# Swaps in a nanobody against a peptidoglycan hydrolase-like protein

The target was an Actinomycetes peptidoglycan hydrolase-like protein with a peptidoglycan-binding domain.

Target sequence: MIRQRLVQLAAAALLAGGLLAASPASPAMASTPTCDWVALYNNAWVPMYKAGNTVTCNMVQGTHSAAVQKLQYTMNYCYGENLALDSDFGPATKAALIRVQRIAGTPADGQYGPNTRRAMYWVDTNGYCVQVG

Starting nanobody, numbered sequentially along the chain: EVQLVESGGGLVQPGRSLTLSCAASGFTSSPDAMGWYRQAPGKQRELVAAIHDDVTNYADSVKGRFTISRDNAKNSIYLQMNSLRPEDTALYYCAAVPDVLRGGRYYWGQGTQVTVSS

In silico complex, binder last:
Amino acid sequence: MIRQRLVQLAAAALLAGGLLAASPASPAMASTPTCDWVALYNNAWVPMYKAGNTVTCNMVQGTHSAAVQKLQYTMNYCYGENLALDSDFGPATKAALIRVQRIAGTPADGQYGPNTRRAMYWVDTNGYCVQVG
Amino acid sequence: EVQLVESGGGLVQPGRSLTLSCAASGFTSSPDAMGWYRQAPGKQRELVAAIHDDVTNYADSVKGRFTISRDNAKNSIYLQMNSLRPEDTALYYCAAVPDVLRGGRYYWGQGTQVTVSS
Repeated sequence: MIRQRLVQLAAAALLAGGLLAASPASPAMASTPTCDWVALYNNAWVPMYKAGNTVTCNMVQGTHSAAVQKLQYTMNYCYGENLALDSDFGPATKAALIRVQRIAGTPADGQYGPNTRRAMYWVDTNGYCVQVG
Repeated sequence: EVQLVESGGGLVQPGRSLTLSCAASGFTSSPDAMGWYRQAPGKQRELVAAIHDDVTNYADSVKGRFTISRDNAKNSIYLQMNSLRPEDTALYYCAAVPDVLRGGRYYWGQGTQVTVSS
């Protein structure tokens, strides 16, 4: 059941000028945005996408941001990894994420997304490692 | 030594307003985030409002009535509390998080009592 959807929509809006030729696109959903910041979410600080004010975001190898540093810190603190807190989603960060995903019981593909956020433990306001959904 | 000093609590009638203040000192740099929590007798401490950078969070029970603001120059936050209700009665704590990326531990003030009663 996998459909790649690229721009399309509930409402048929005809666009003058800049009409893109392509295939029909997904109605309302673009790809999940890249996490670039952090938010307090259910009593723990987690990655978020600031412009959209959402924790529904992803990070992959090549991502550089404060959100990556939060992920690195969390994997060190709650999972005993030993990453540099350099905000750079490099090969070491990917390898650590794969290990963490296995422990957390989510597909271990080394890509952070909402399923990984829900499966991982995060540092809460009391310093405990908890799931936040 | 890190200190958070709350002020502005008191006894007020339902429907009235109150402003809480919290001054932070002793941090080597401004805390990344600050906020207000409250605890009523027999209840867990709960978030009221938090602010980091220009992002604010509010508990659902206070949205539209309470407003948090921050003065970075004074390392202070404020809580404007409007349309107060008896269920807002609690000990209100200021909290600060120096580094939201490399931690999450909160530093807490002593609390200031807010009592909403006829």

All structures and binding effects described here were predicted by computer, and none was measured in a laboratory.

## G103W

Swapping Gly103 in CDR3 for tryptophan was predicted to be harmless but no improvement, so the starting design remained the current lead. Glycine had only grazed target Lys70 and Tyr73. Tryptophan lay against target Tyr73, Val123, Asn126 and Gly127 and added hydrogen bonds to Tyr73 and the Asp124 backbone, while binder Leu101 lost contact with target Gln69. That loss may have offset the gains.

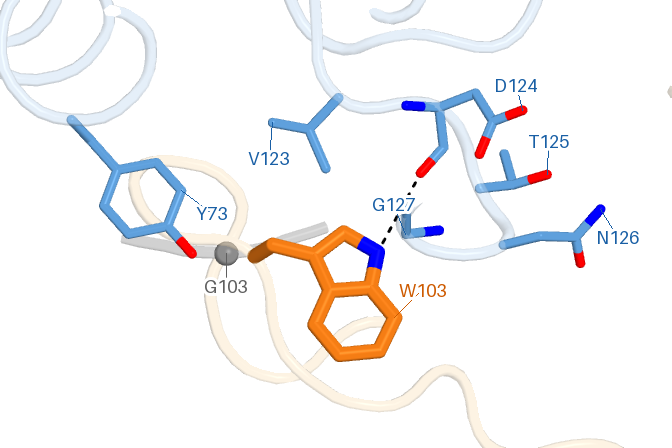
G103W near target Tyr73, Val123, Asp124 and Asn126, with the old side chain gray, the new one orange and target residues blue. Dashes in these pictures mark polar contacts in a single prediction; the discussion ignores those that don't recur across predictions.

## N57W

The CDR2 swap N57W was predicted to destabilize the complex severely and was dropped. Asn57 had brushed target Leu40, and tryptophan made only glancing contact with Leu40 and Tyr41. The large ring found no real packing, though the contacts did not explain so large a penalty.

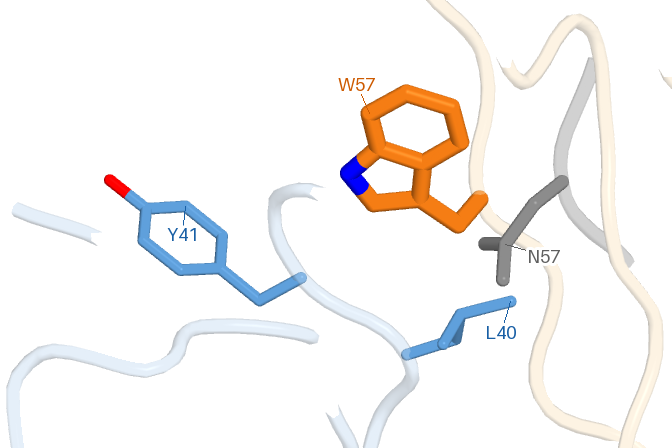
N57W beside target Leu40 and Tyr41.

## R102I

R102I, in CDR3, was predicted to be harmful and was not kept. Arginine had rested against target Gln69, Tyr73 and Leu85, hydrogen-bonding to Gln69 and the Leu85 backbone. Isoleucine reached only Tyr73, through packing and a hydrogen bond from its own backbone. The site probably suited arginine's length and polar tip.

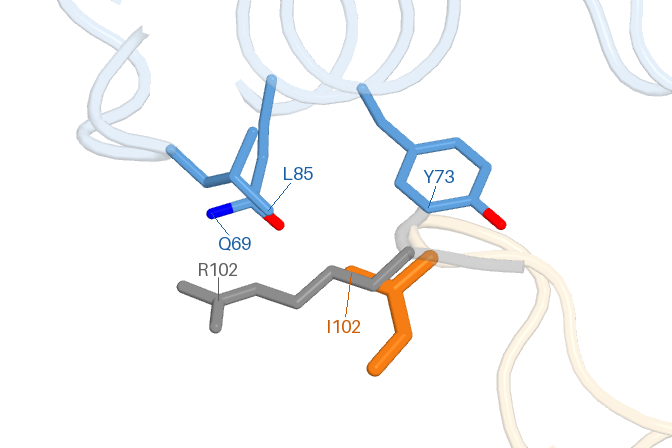
R102I with target Gln69, Tyr73 and Leu85.

## V100I

The CDR3 variant V100I was predicted to stabilize the complex and became the current lead. Both residues sat against target Val38 and Trp45 and made a backbone hydrogen bond to target Lys70. With the partners unchanged, isoleucine's extra carbon may simply have filled this hydrophobic patch more closely.

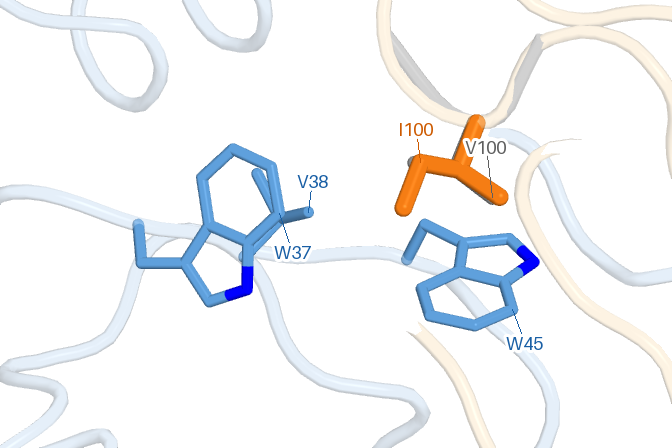
V100I with target Trp37, Val38 and Trp45.

## L101I

At the next CDR3 position, L101I was predicted to destabilize the complex, so leucine stayed. Isoleucine preserved the packing against target Val38, Ala66 and Gln69 and extended it to Lys70, but binder Arg102 lost its hydrogen bond to Gln69. Branching closer to the backbone may have disturbed that neighbor.

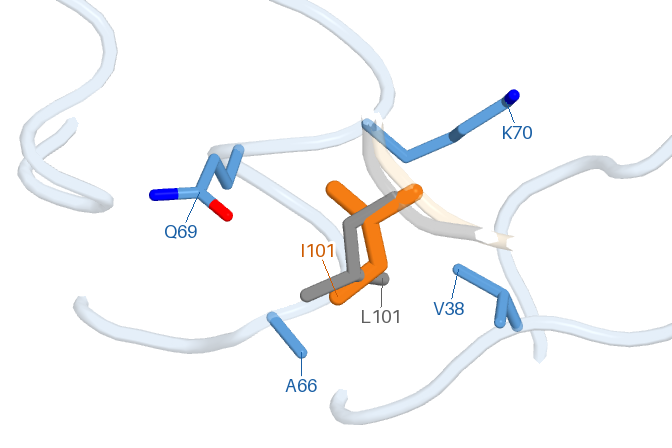
L101I among target Val38, Ala66, Gln69 and Lys70.

## H52A

Replacing CDR2 His52 with alanine was predicted to be harmful, and the variant was set aside. Histidine had contacted target Trp37 and Trp45 and hydrogen-bonded to the backbone of target Val38. Alanine retained only Trp45, suggesting that the ring was useful both for packing and for pairing with the target strand.

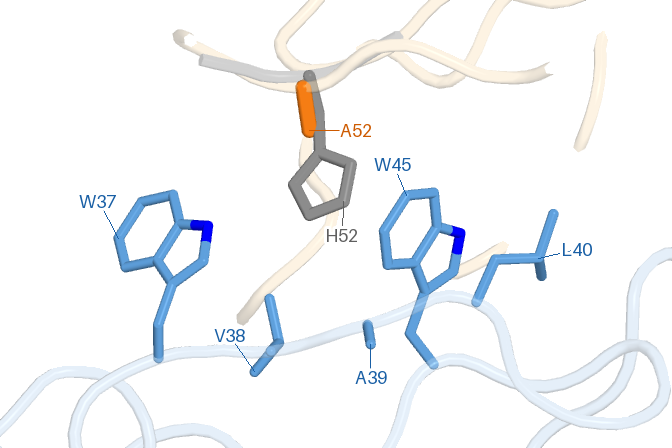
H52A near target Trp37, Val38 and Trp45.

## L101Y

L101Y was predicted to be very harmful and was discarded. Leucine had fitted between Val38 on a target strand and Ala66 and Gln69 on a target helix. The tyrosine variant could not be placed reliably on the target, so there were no new contacts to read. Its ring may have been too large for the space.

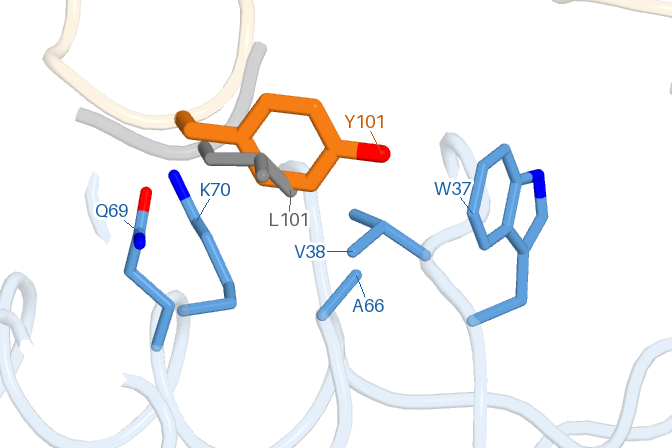
L101Y with target Val38, Ala66, Gln69 and Lys70.

## H52I

The CDR2 swap H52I was predicted to destabilize the complex greatly and was not carried forward. Isoleucine kept target Trp45 but lost Trp37 and the hydrogen bond to Val38, and the nanobody shifted on the target. Binder Leu47 moved from target Leu40 to Leu14, binder Ala33 and Val55 lost their packing, and binder Val97 and Gly104 picked up target Trp45. Histidine may have helped fix the orientation in a way a branched hydrocarbon could not.

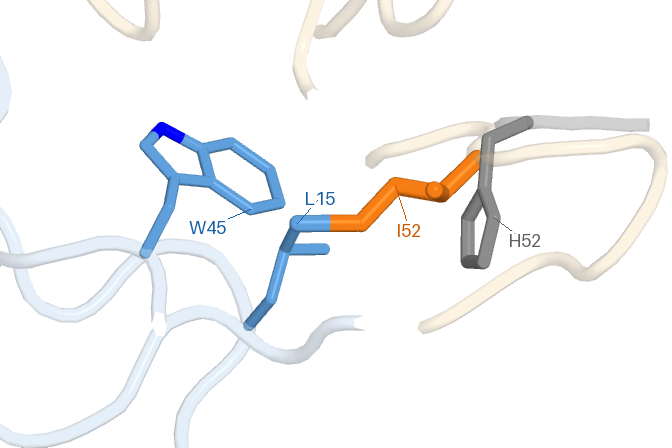
H52I with target Leu15 and Trp45, the old binder superimposed on the new pose.

## Y106F

Y106F, in CDR3, was predicted to be helpful and joined V100I in the current lead. Tyrosine had hydrogen-bonded to target Trp45 and leaned on target Thr125. Phenylalanine packed against both and formed a backbone-to-backbone hydrogen bond with Thr125.

Elsewhere, binder framework Tyr37 gained a hydrogen bond to target Asn43, and target Trp45 gained packing from binder Val97 and a hydrogen bond from the binder Gly104 backbone. Removing the hydroxyl apparently let the loop settle more closely.

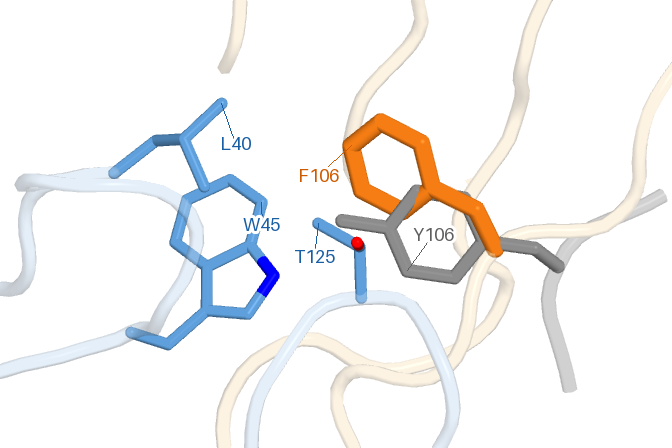
Y106F with target Leu40, Trp45 and Thr125.

## L101W

Tryptophan in place of CDR3 Leu101 was predicted to destabilize the complex severely and was rejected. Where leucine had nestled against target Val38, Ala66 and Gln69, this variant gave no trustworthy arrangement of the two proteins. As with tyrosine, excess bulk was a plausible cause.

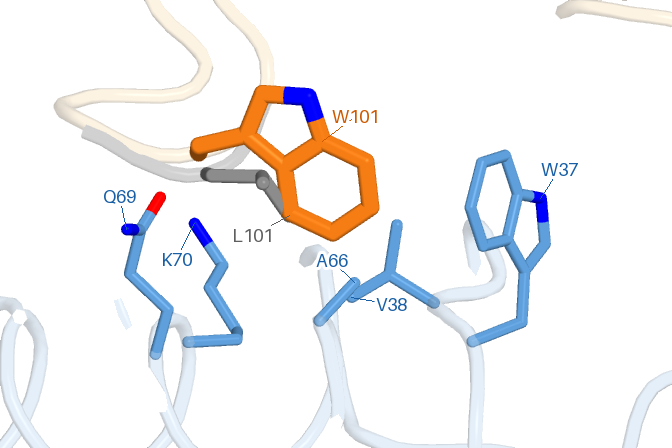
L101W with target Val38, Ala66, Gln69 and Lys70.

## G104I

The CDR3 variant G104I was predicted to be very harmful, and glycine was retained. Isoleucine reached target Tyr77 and Val123 but gave up glycine's backbone hydrogen bond to target Trp45. Binder Tyr37, Val97 and Gly103 also lost their contacts with target Asn43, Trp45 and Lys70, respectively. The loop may have depended on a backbone shape that glycine adopts easily.

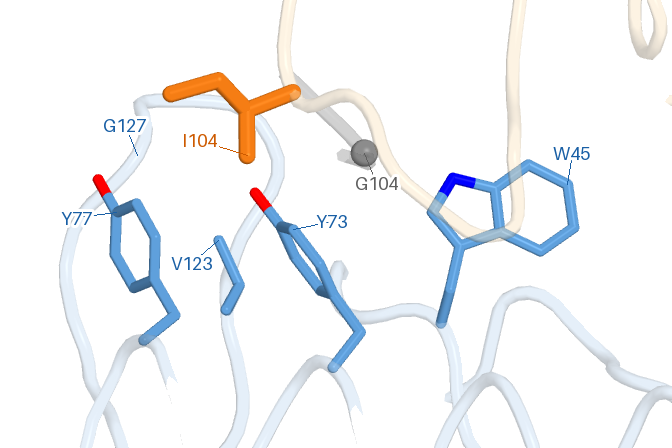
G104I near target Trp45, Tyr77 and Val123.

## H52I with Phe106 present

Repeated on the current lead, H52I was again predicted to be very harmful and was dropped. Isoleucine held on to target Trp45 alone, losing Trp37 and the bond to the Val38 backbone, and binder Arg105 parted from target Asn126. The CDR3 contacts gained with Phe106 evidently could not compensate for histidine.

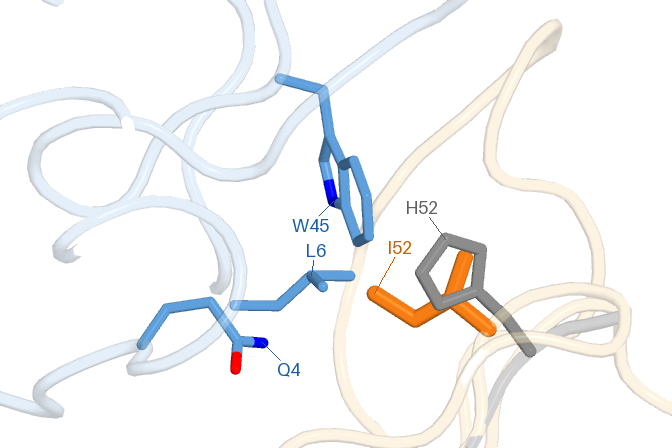
H52I with target Gln4, Leu6 and Trp45, the old binder overlaid on the new pose.

## N57V

N57V, in CDR2, was predicted to be harmless, with no clear gain, and was not adopted. Valine turned a faint contact with target Leu40 into hydrophobic packing, while binder Arg105 lost target Asn126. The position seemed to accept a compact side chain much more readily than tryptophan.

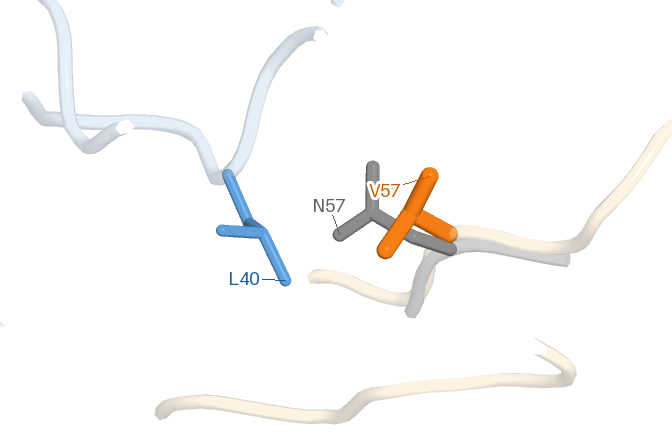
N57V beside target Leu40.

## D53S

Swapping CDR2 Asp53 for serine was predicted to destabilize the complex, so aspartate stayed. Serine still touched target Trp37 but could not make the salt bridge to target Lys50, and binder Arg105 lost contact with target Asn126. That second loss had been tolerated in N57V, making the missing charge the likelier cause.

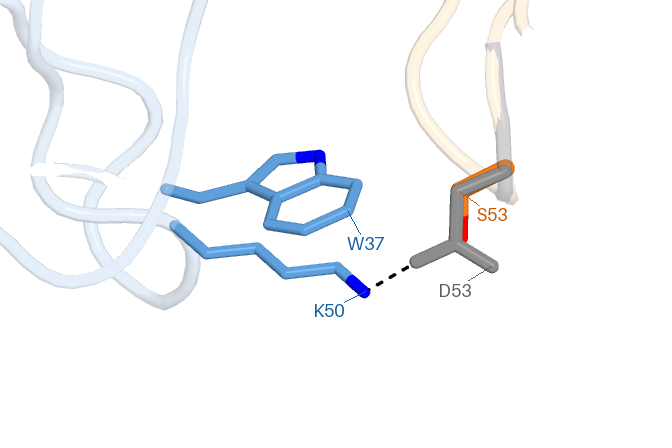
D53S with target Trp37 and Lys50.

## G103F

G103F, in CDR3, was predicted to be harmful and was left out. Glycine's backbone hydrogen bond to target Lys70 disappeared, and the ring only skimmed target Tyr73 and Val123. Binder Leu101 gained a backbone bond to Lys70, but binder Tyr37 and Arg102 lost hydrogen bonds to target Asn43 and Leu85, and binder Val97 left target Trp45. Tryptophan had been tolerated here on an earlier lead, where it packed extensively. Phenylalanine may have disturbed the loop without such compensation.

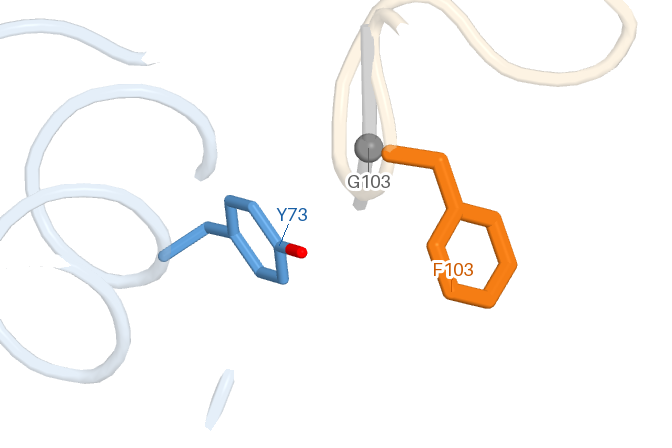
G103F beside target Tyr73.

## V97T

The CDR3 swap V97T was predicted to stabilize the complex and entered the current lead alongside V100I and Y106F. Threonine, similar in shape to valine but polar, touched target Trp45 more lightly, while binder Phe106 gained packing against target Leu40. The benefit may therefore have come indirectly, through a better seat for Phe106.

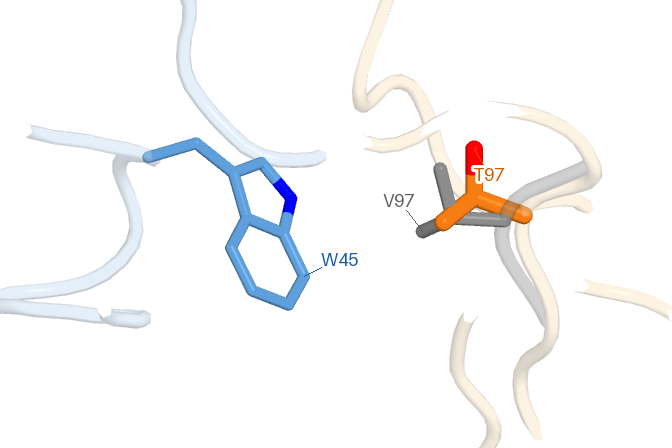
V97T near target Trp45, the old binder superimposed on the new pose.

## L101G

L101G was predicted to destabilize the complex greatly and was discarded. Leucine's packing against target Val38, Ala66 and Gln69 gave way to faint contacts with Gln69, Lys70 and Tyr73. Binder Arg102 traded its hydrogen bond to Gln69 for a backbone bond to Lys70, and binder His52 and Asp53 lost target Trp37. These losses in CDR2 suggested that the CDR3 leucine anchored more than its own loop.

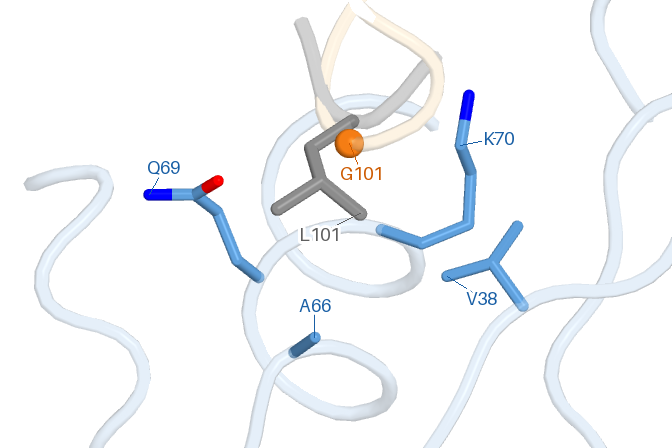
L101G with target Val38, Ala66, Gln69 and Lys70.

## T97A

T97A, in CDR3, was predicted to be harmless but no better, so threonine remained. Its light contact with target Trp45 vanished, and alanine had no consistent target partner. The earlier gain thus probably owed more to removing valine than to adding a hydroxyl.

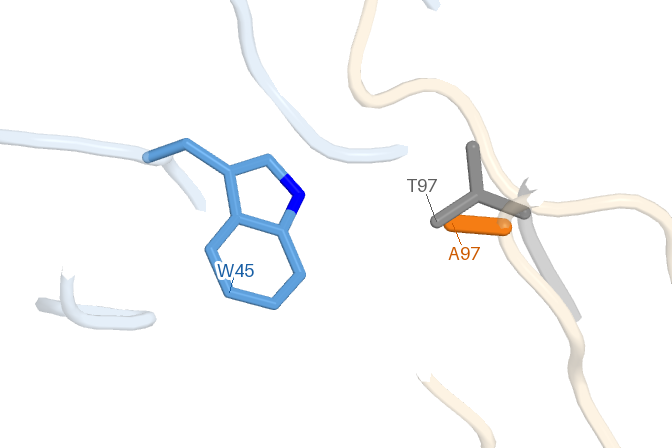
T97A near target Trp45.

## V97T, V100I and Y106F together

The best design carried these three CDR3 swaps. Together they were predicted to stabilize the complex greatly relative to the start, and the interface was modelled with confidence.

Final sequence: EVQLVESGGGLVQPGRSLTLSCAASGFTSSPDAMGWYRQAPGKQRELVAAIHDDVTNYADSVKGRFTISRDNAKNSIYLQMNSLRPEDTALYYCAATPDILRGGRFYWGQGTQVTVSS

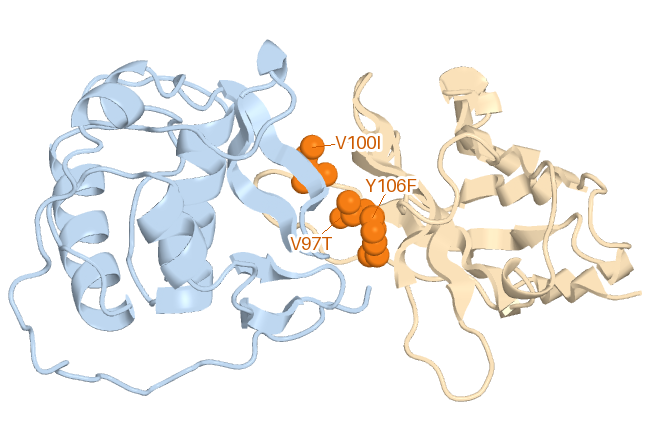
The final complex, with the target pale blue, the binder pale orange and the side chains changed by V97T, V100I and Y106F as orange spheres.

## What the predictions favored

The predictions favored closely fitted hydrophobic side chains over target Val38, Leu40 and Trp45, with isoleucine at binder position 100 and phenylalanine at 106. Binder position 101, between that surface and the target helix, preferred leucine to every replacement tried. Threonine or alanine suited position 97.

Polar contacts completed the modelled interface. Binder His52 bonded to the target Val38 backbone, binder Asp53 and the unvaried Asp54 paired with target Lys50, and binder Arg102 reached target Gln69 and Leu85.

On the binder, the predictions argued against resizing or rebranching Leu101, stripping the polar groups from positions 52, 53 or 102, and placing tryptophan at 57 or isoleucine in place of Gly104. Aromatic rings offered no advantage over Gly103, even when they added contacts.